The starting design is a 119-residue nanobody that sits across exposed strands and neighboring loops of an archaeal large ribosomal subunit protein, eL20, and reaches them with all three CDRs. Structures and outcomes here are all computed rather than measured, with each verdict on binding reflecting how a predicted interface was rated.

Target sequence: MKAFEVSGQFIESHRKWQPFALEVAAADESAAKEKTLALMGSRHKVKRKNIQIVVVKSLRVEEVTDHAVRHMLEAKK

Starting nanobody sequence: QVQLQESGGGLVQSGGSLRLSCAASRNISELFRTGWYRQAPGNQRELVASINFQDRIRYVDSVKGRFTISRDIAENTVYLQMNSLNPEDTAVYYCKGEAIRRYRVDEYWGKGTQVTVSS

Predicted complex (target, then binder):
């Protein structure tokens, strides 16, 4: 289990593209992207076509600021 | 499109403090991430501190508790307060800005400012 920051832009109806950044725990970059798409969809009620992932960055545990993600990385290490 | 100008470097004795400033030519509120990097002779440029558009802050372990990054959106300026300096902090410090676009990240770098810490 690794930590990633997934960043990009998304758009809601009648609005301009806006930035996002999420921290996620996932096995690899591909899983991190899929988890991000699911989280963005549920949080902002946007379809995947309205989400543009631009960068996926691997994070060390010390760089993680999200408590849930940090906890998942430190559990059963 | 974005120009960055560092200031505040210089010579300081060990244990001293310096405050670096990075003035941006346009709204820093539009930058996805801003940060400070440093490069000592013979070393690779390394991240020191960053702050993103959501005010999430990261530091390299060697500066935690000693350095503080902040930004003043009204002044279009990013700061690095450096306390308890030691000779190992000697480096050229660079301001970096990132703008996230639809399909790419644009990066902007300042020219750097020298920080020298004497023993």
């Amino acid at each position: 289990m690794k930590a990633f920051e997934v960043s990009g832009q998304f758009i809601e109806s009648h609005r301009k593209w806006q930035p996002f950044a999420l921290e996620v725990a996932a096995a690899d970059e591909s899983a991190a992207k899929e988890k991000t798409l699911a989280l963005m969809g549920s949080r902002h009620k946007v379809k995947r076509k309205n989400i543009q992932i631009v960068v996926v960055k691997s994070l060390r545990v010390e760089e993680v600021t999200d408590h849930a993600v940090r906890h998942m990385l430190e559990a059963k290490k | 499109q974005v120009q960055l100008q560092e200031s505040g470097g210089g010579l300081v004795q060990s244990g001293g403090s310096l405050r670096l400033s990075c003035a941006a030519s346009r709204n820093i509120s539009e930058l996805f991430r801003t940060g400070w990097y440093r490069q000592a002779p013979g070393n690779q440029r390394e991240l020191v501190a960053s702050i993103n558009f959501q005010d999430r802050i990261r530091y390299v372990d060697s500066v935690k508790g000693r350095f503080t990054i902040s930004r003043d959106i009204a002044e279009n300026t990013v700061y690095l307060q450096m306390n308890s300096l030691n000779p190992e902090d000697t480096a050229v410090y660079y301001c970096k800005g990132e703008a996230i676009r639809r399909y790419r990240v644009d990066e902007y770098w300042g020219k750097g400012t020298q920080v020298t810490v004497s023993s």

Numbering runs sequentially along each chain, without an antibody scheme. From CDR1, F32 lies over the target's S7, P19 and A21, while R33 forms a salt bridge with target E5, close to the positive K57. In CDR2, F53 covers the target's P19 and F20, and R56 pairs with target E23 and hydrogen-bonds to T65. Its neighbor R58 bridges to the target's E5 and E23. From CDR3, I100 rests on the target's S7, G8 and V54 and makes a backbone hydrogen bond to Q9, R102 leans on target W17, and Y103 meets target Q52. Every mutation is in the nanobody, and each mutant is compared with the template, meaning the best design so far.

F32L/F53T is predicted to weaken binding. Leucine keeps the phenylalanine's contacts with the target's S7, P19 and A21, but the short threonine holds only P19 and lets go of F20. The nanobody's R56 also trades target E23 and T65 for D66. Lost aromatic packing at 53 is a plausible cause, although the two mutations cannot be separated here.

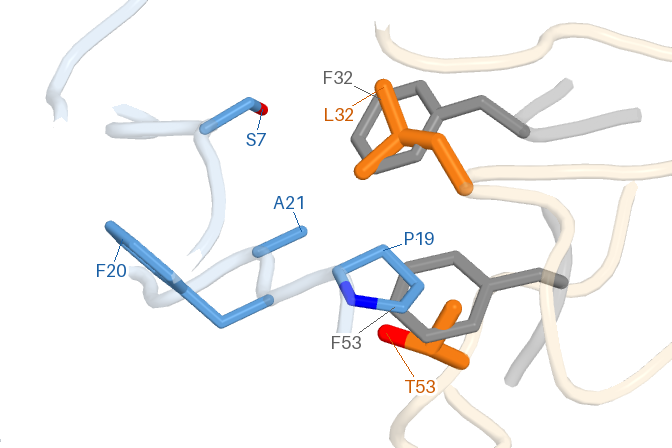
F32L/F53T beside target S7, P19, F20 and A21, with old side chains in gray, new ones in orange and target residues in blue. Only one of the repeated predictions is pictured each time, with dashes for its possible hydrogen bonds; the text goes by what most predictions agree on, which may be fewer bonds.

With N52L, the modelled interface deteriorates sharply. This CDR2 asparagine only grazes the target's A21, and leucine makes fuller contact with it. Elsewhere, however, nanobody R56 loses its hydrogen bond to target T65, and R58 comes away from the target's L59 and E63. In this template, the local gain seems to be paid for further along CDR2.

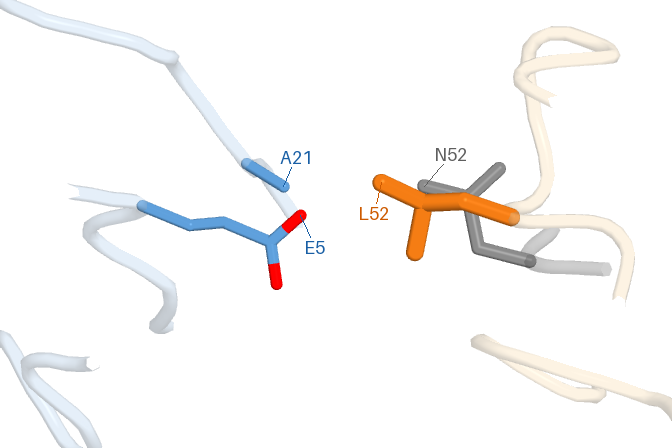
N52L with target E5 and A21.

R33E/N52F is strongly disfavored by the calculation, which no longer settles on a reliable placement for the nanobody. There are thus no new contacts to read. Going by the template, glutamate at 33 would face the target's E5 with a matching charge where there had been a salt bridge, and phenylalanine would add much bulk beside target A21. Either could be responsible.

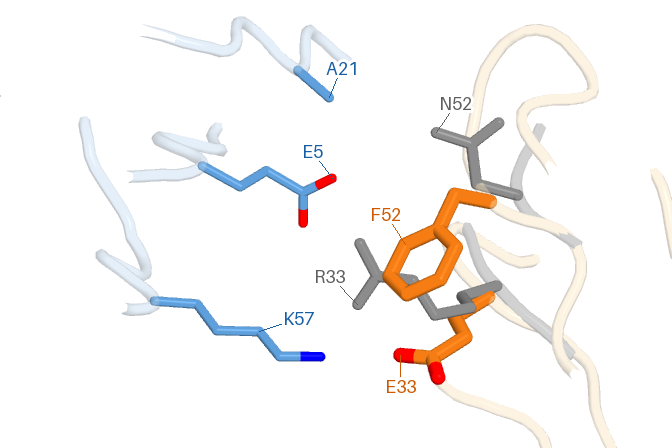
R33E/N52F laid onto the template's pose, with target E5, A21 and K57.

F32W is predicted to bind much worse. Of the three target residues under the phenylalanine, tryptophan keeps S7 and loses P19 and A21. CDR3 is disturbed too, with R102 moving from target W17 to Q52 and Y103 losing Q52. The indole is probably too large to lie on this patch as the smaller ring does.

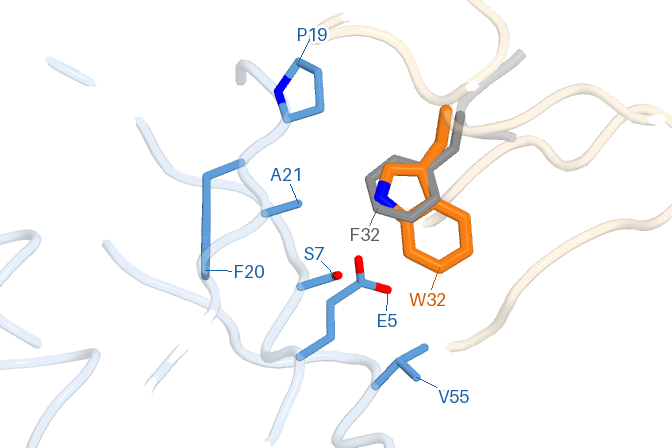
F32W with target S7, P19, F20 and A21 among the surrounding residues.

V105L improves the modelled interface. The CDR3 valine hardly reaches the target's V54 and V55, whereas leucine, longer by one carbon, settles against V55. No other contacts change, so the likely gain is a better hydrophobic fit to this strand. V105L joins the template.

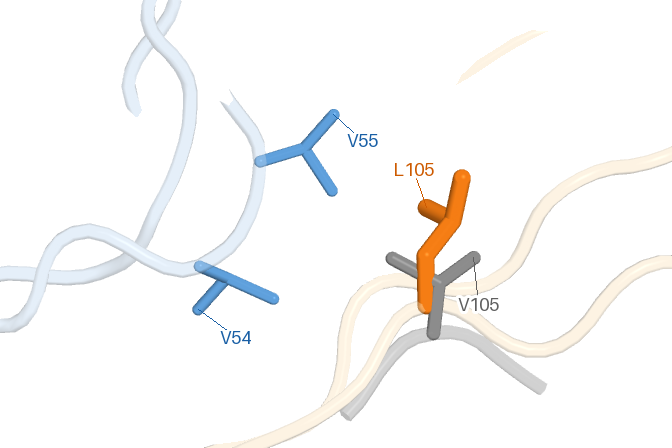
V105L next to target V54 and V55.

The calculation strongly disfavors F53M. Methionine retains the target's P19 but loses F20, as threonine did. Nanobody F32 picks up F20, while I100 shifts from target S7 toward Q9. With 53 now mutated alone, it appears that hydrophobicity is not enough and that this loop suits a flat aromatic ring.

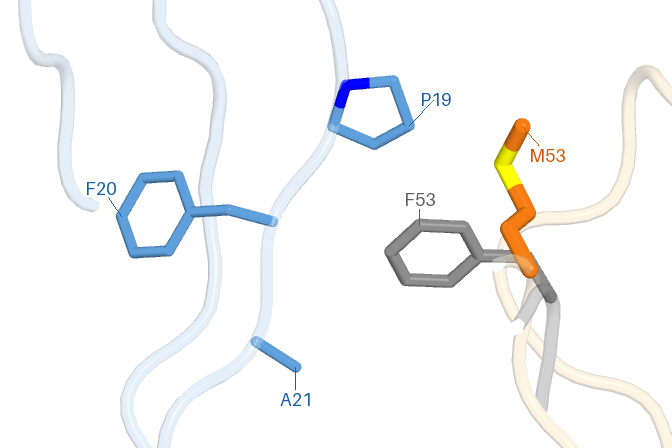
F53M with target P19, F20 and A21.

R58V is predicted to strengthen binding. That is surprising, since the arginine forms salt bridges with the target's E5 and E23, touches L59 and E63, and hydrogen-bonds to the E63 backbone. Valine keeps only the packing against E63. However, the mutation removes a positive charge from beside target K57, and the nanobody's framework now engages the helical E62, through V60 and a backbone hydrogen bond from D61. Exposed salt bridges often yield little net energy, and the closer framework fit may outweigh them. The template now carries R58V/V105L.

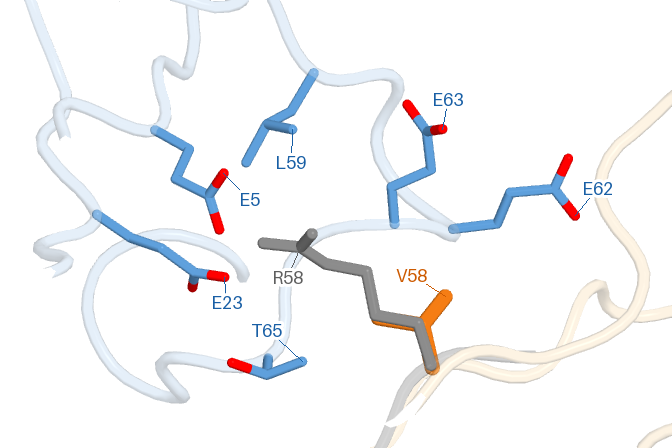
R58V with target E5, E23, E62 and E63 among the residues around it.

F32M/R56K is predicted to weaken binding greatly. Methionine only skims the target's S7, G8, P19 and F20, where phenylalanine sat firmly on S7 and A21, and lysine fails to keep the arginine's hydrogen bond to target T65. Nanobody I100 also loses S7 and its backbone bond to Q9. Both substitutions look conservative, yet each loosens a contact, and their shares of the loss are unknown.

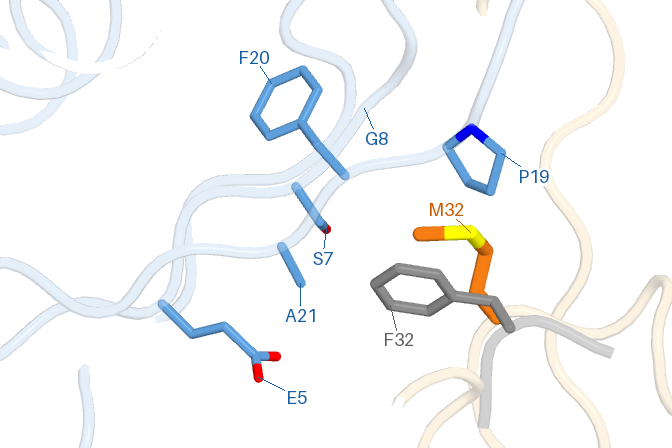
The F32M mutation with target S7, G8, P19, F20 and A21.

R102L leaves predicted binding essentially unchanged. Leucine rests against the target's W17 as arginine did, and also touches Q52. This suggests that the arginine contributes mainly through packing and that its charge is dispensable. With no gain, the template keeps R102.

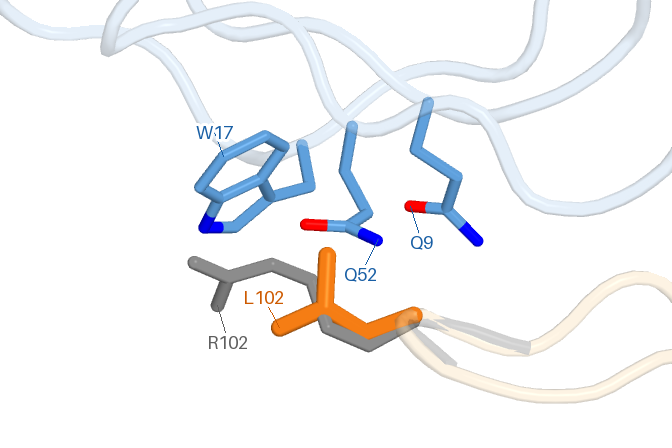
R102L with target Q9, W17 and Q52.

The calculation is indifferent to T34M. Neither threonine nor methionine at this CDR1 position makes a lasting contact with the target, so the added hydrophobic surface has nothing to meet. The mutation is not retained.

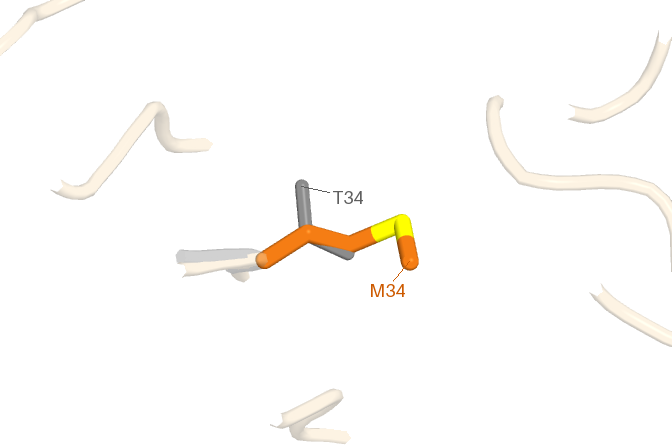
T34M, with no target residue close enough to be drawn.

E30D likewise makes no appreciable difference to the modelled interface. This CDR1 side chain keeps its charge and stays clear of the target at either length. The template remains R58V/V105L.

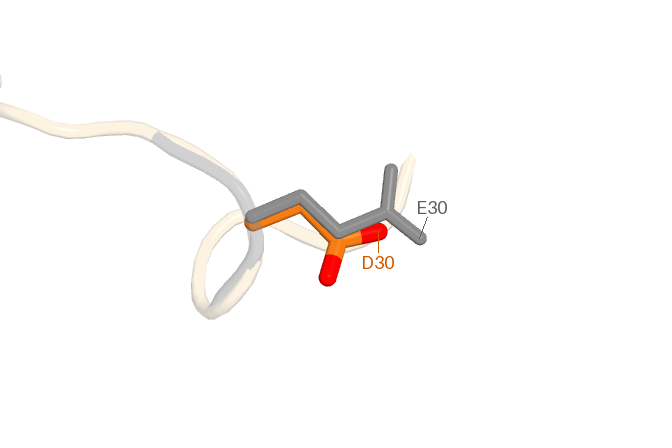
E30D, with the target too distant to appear.

Y103T/L105M is disfavored by the calculation. Threonine merely brushes the target's Q52 and V54, giving up the tyrosine's firm contact with Q52, while methionine still reaches target V55. Nanobody I100 loses S7 and its backbone bond to Q9, though it now presses against Q9. The missing ring is the more visible change, but the methionine may contribute.

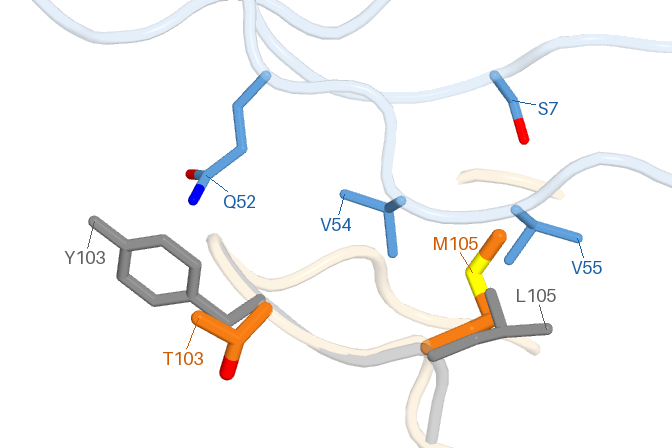
Y103T/L105M with target S7, Q52, V54 and V55.

R102S makes the modelled interface deteriorate badly. Serine loses the target's W17 and forms a backbone hydrogen bond to Q52 instead, and nanobody I100 again gives up S7 and its bond to Q9. Set beside the neutral leucine mutant, this argues that position 102 needs enough nonpolar bulk to lean on the tryptophan, which may steady the rest of CDR3.

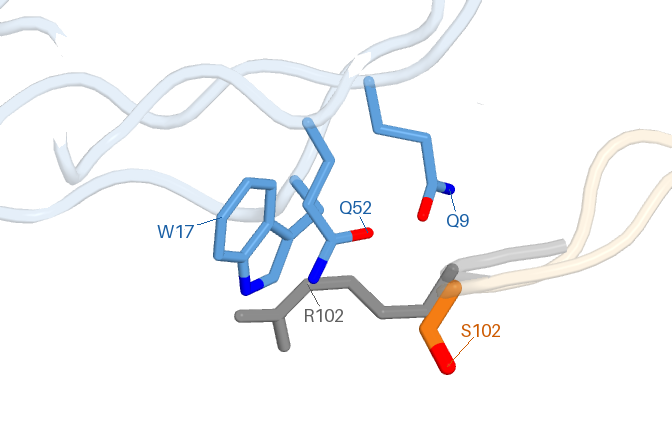
R102S with target Q9, W17 and Q52.

R33L/Y103N is predicted to bind far worse, and the position of the nanobody becomes too uncertain for contacts to be assigned. Leucine cannot form the salt bridge with target E5, and asparagine lacks the ring that lay against target Q52. Both mutants that replace R33 have now lost a defined binding mode, which suggests an anchoring role, though each carries a second mutation.

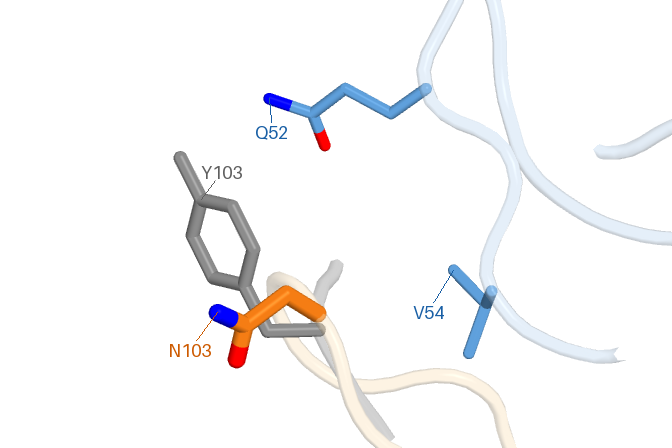
The Y103N mutation with target Q52 and V54.

For Y103Q/L105R, the predicted loss of binding is large. Glutamine makes only glancing contact with the target's Q52 and V54. Arginine still lies along target V55, but brings a positive charge near K57. Within CDR3, I100 loses its bond to target Q9 and R102 leaves W17. Weaker packing and charge repulsion could both be at work.

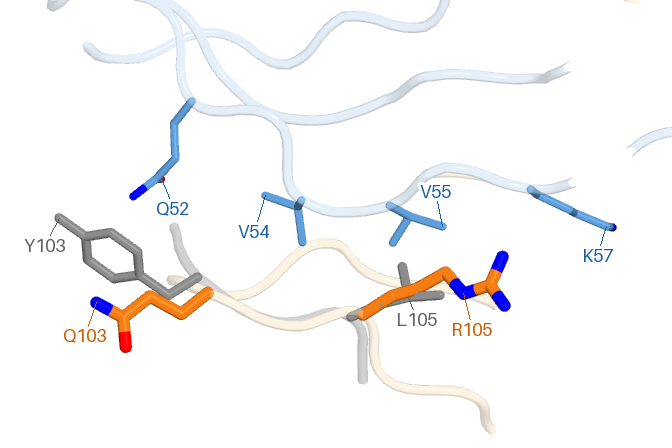
Y103Q/L105R with target Q52, V54, V55 and K57.

N52L/L105F is heavily disfavored by the calculation. Locally both side chains gain, with leucine meeting the target's A21 and phenylalanine spanning V55 and K57. Target K57 also acquires a salt bridge with nanobody E98, along with the positive K96 as a neighbor. But nanobody F32 loses A21, V58 moves from target E63 to T65, and V60 leaves E62. The added bulk seems to shift the nanobody off its existing contacts, though neither mutation can be singled out.

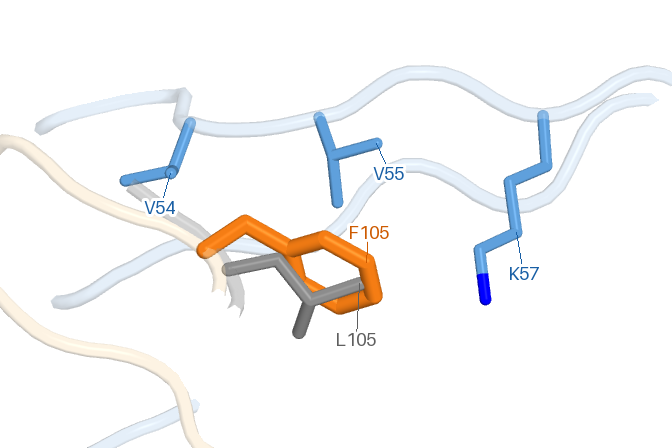
The L105F mutation with target V54, V55 and K57.

R101K/R102Q is predicted to weaken binding substantially. Lysine at 101 is as marginal as the arginine, just reaching the target's Q9 and V54. Glutamine at 102 loses target W17 and only skirts Q9 and Q52, while nanobody I100 slips from S7 toward Q9. The loss of W17 echoes the serine mutant, although a part for the lysine cannot be excluded.

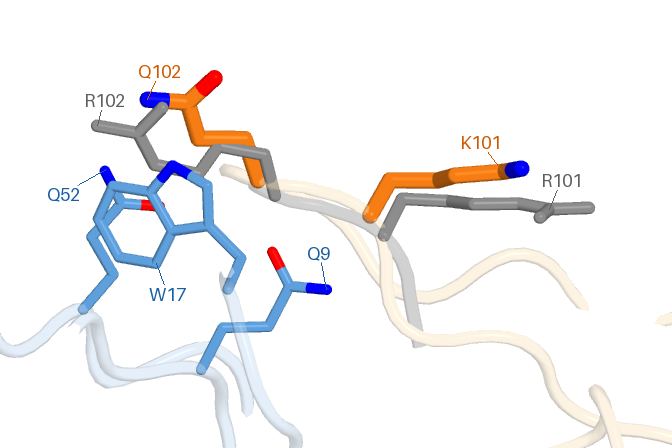
R101K/R102Q with target Q9, W17 and Q52.

With R101Y/Y103R, the modelled interface deteriorates markedly. Tyrosine at 101 makes only slight contact with target Q9, and arginine at 103 preserves the packing against Q52. Further away, nanobody V60 loses target E62, while R56 gains a salt bridge with D66 and I100 gains contact with Q9. These modest changes do not account for so large a drop.

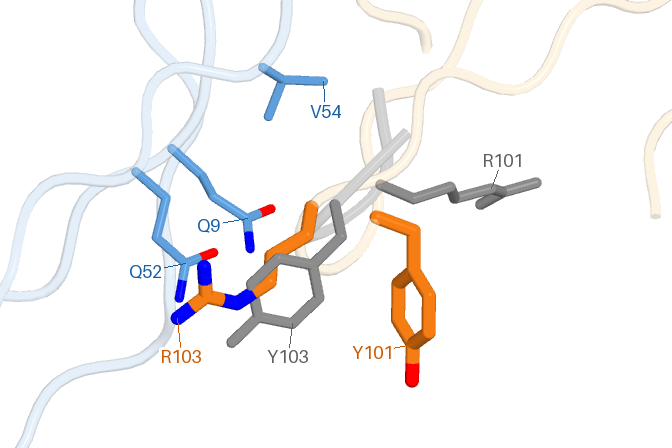
R101Y/Y103R with target Q9, Q52 and V54.

N52L/Q54D is favored by the calculation and is adopted into the template. This time leucine only grazes the target's A21, much as asparagine did, and aspartate gives up the glutamine's faint contact with that residue. The gains lie nearby, where nanobody F32 re-engages target P19 and R56 hydrogen-bonds to the A21 backbone. Since N52L fared badly in both earlier mutants, the shorter side chain at 54 may let CDR2 accommodate it. Q54D is never tested alone, however, so the credit belongs to the pair.

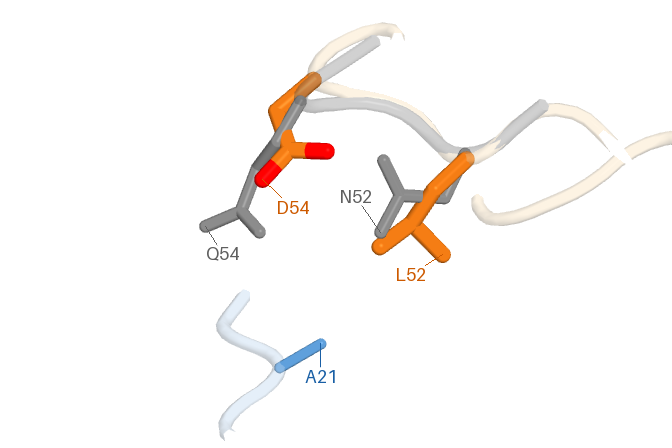
N52L/Q54D beside target A21.

The best design overall is therefore N52L/Q54D/R58V/V105L. It has a confidently modelled interface and is predicted to bind far better than the starting nanobody.

Final nanobody sequence: QVQLQESGGGLVQSGGSLRLSCAASRNISELFRTGWYRQAPGNQRELVASILFDDRIVYVDSVKGRFTISRDIAENTVYLQMNSLNPEDTAVYYCKGEAIRRYRLDEYWGKGTQVTVSS

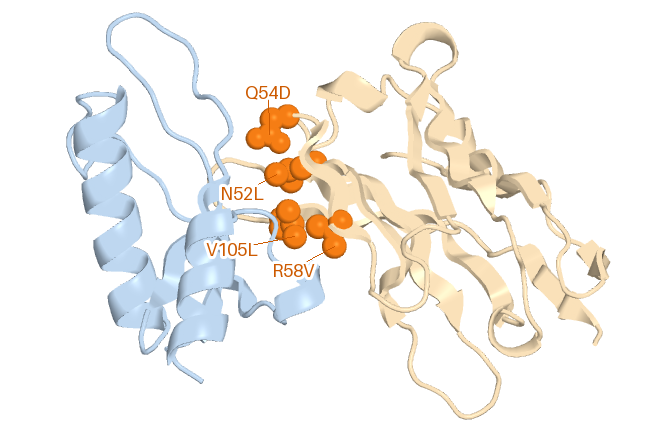
The final complex, with the target in pale blue, the nanobody in pale orange and side chains that differ from the start as orange spheres.

For this target, the predictions favor well-fitted packing across the strands and their flanking loops. The patch formed by the target's S7, P19, F20 and A21 is best served by phenylalanines at nanobody positions 32 and 53, with tryptophan at 32 and methionine at 53 both strongly disfavored. Arginine at 33, opposite target E5, is worth keeping, though that evidence comes from double mutants. In CDR3, the favored arrangement has I100 on the target's S7, G8 and V54 with its backbone bond to Q9, arginine or leucine at 102 against W17, tyrosine at 103 against Q52, and leucine at 105 against V55. Position 100 is never varied, but its contacts slip in many of the poorer mutants.

Toward the target's acidic E62 and E63, the calculation prefers a compact valine at 58 to arginine, with framework residues L47, V60 and D61 lying against those glutamates. Leucine at 52 is favored only alongside aspartate at 54, where R56 bonds to the target backbone, and the changes tried at 30 and 34 offer nothing. The predictions argue against small polar residues at 102, against adding positive charge near target K57, and against bulk that gains one local contact while displacing others.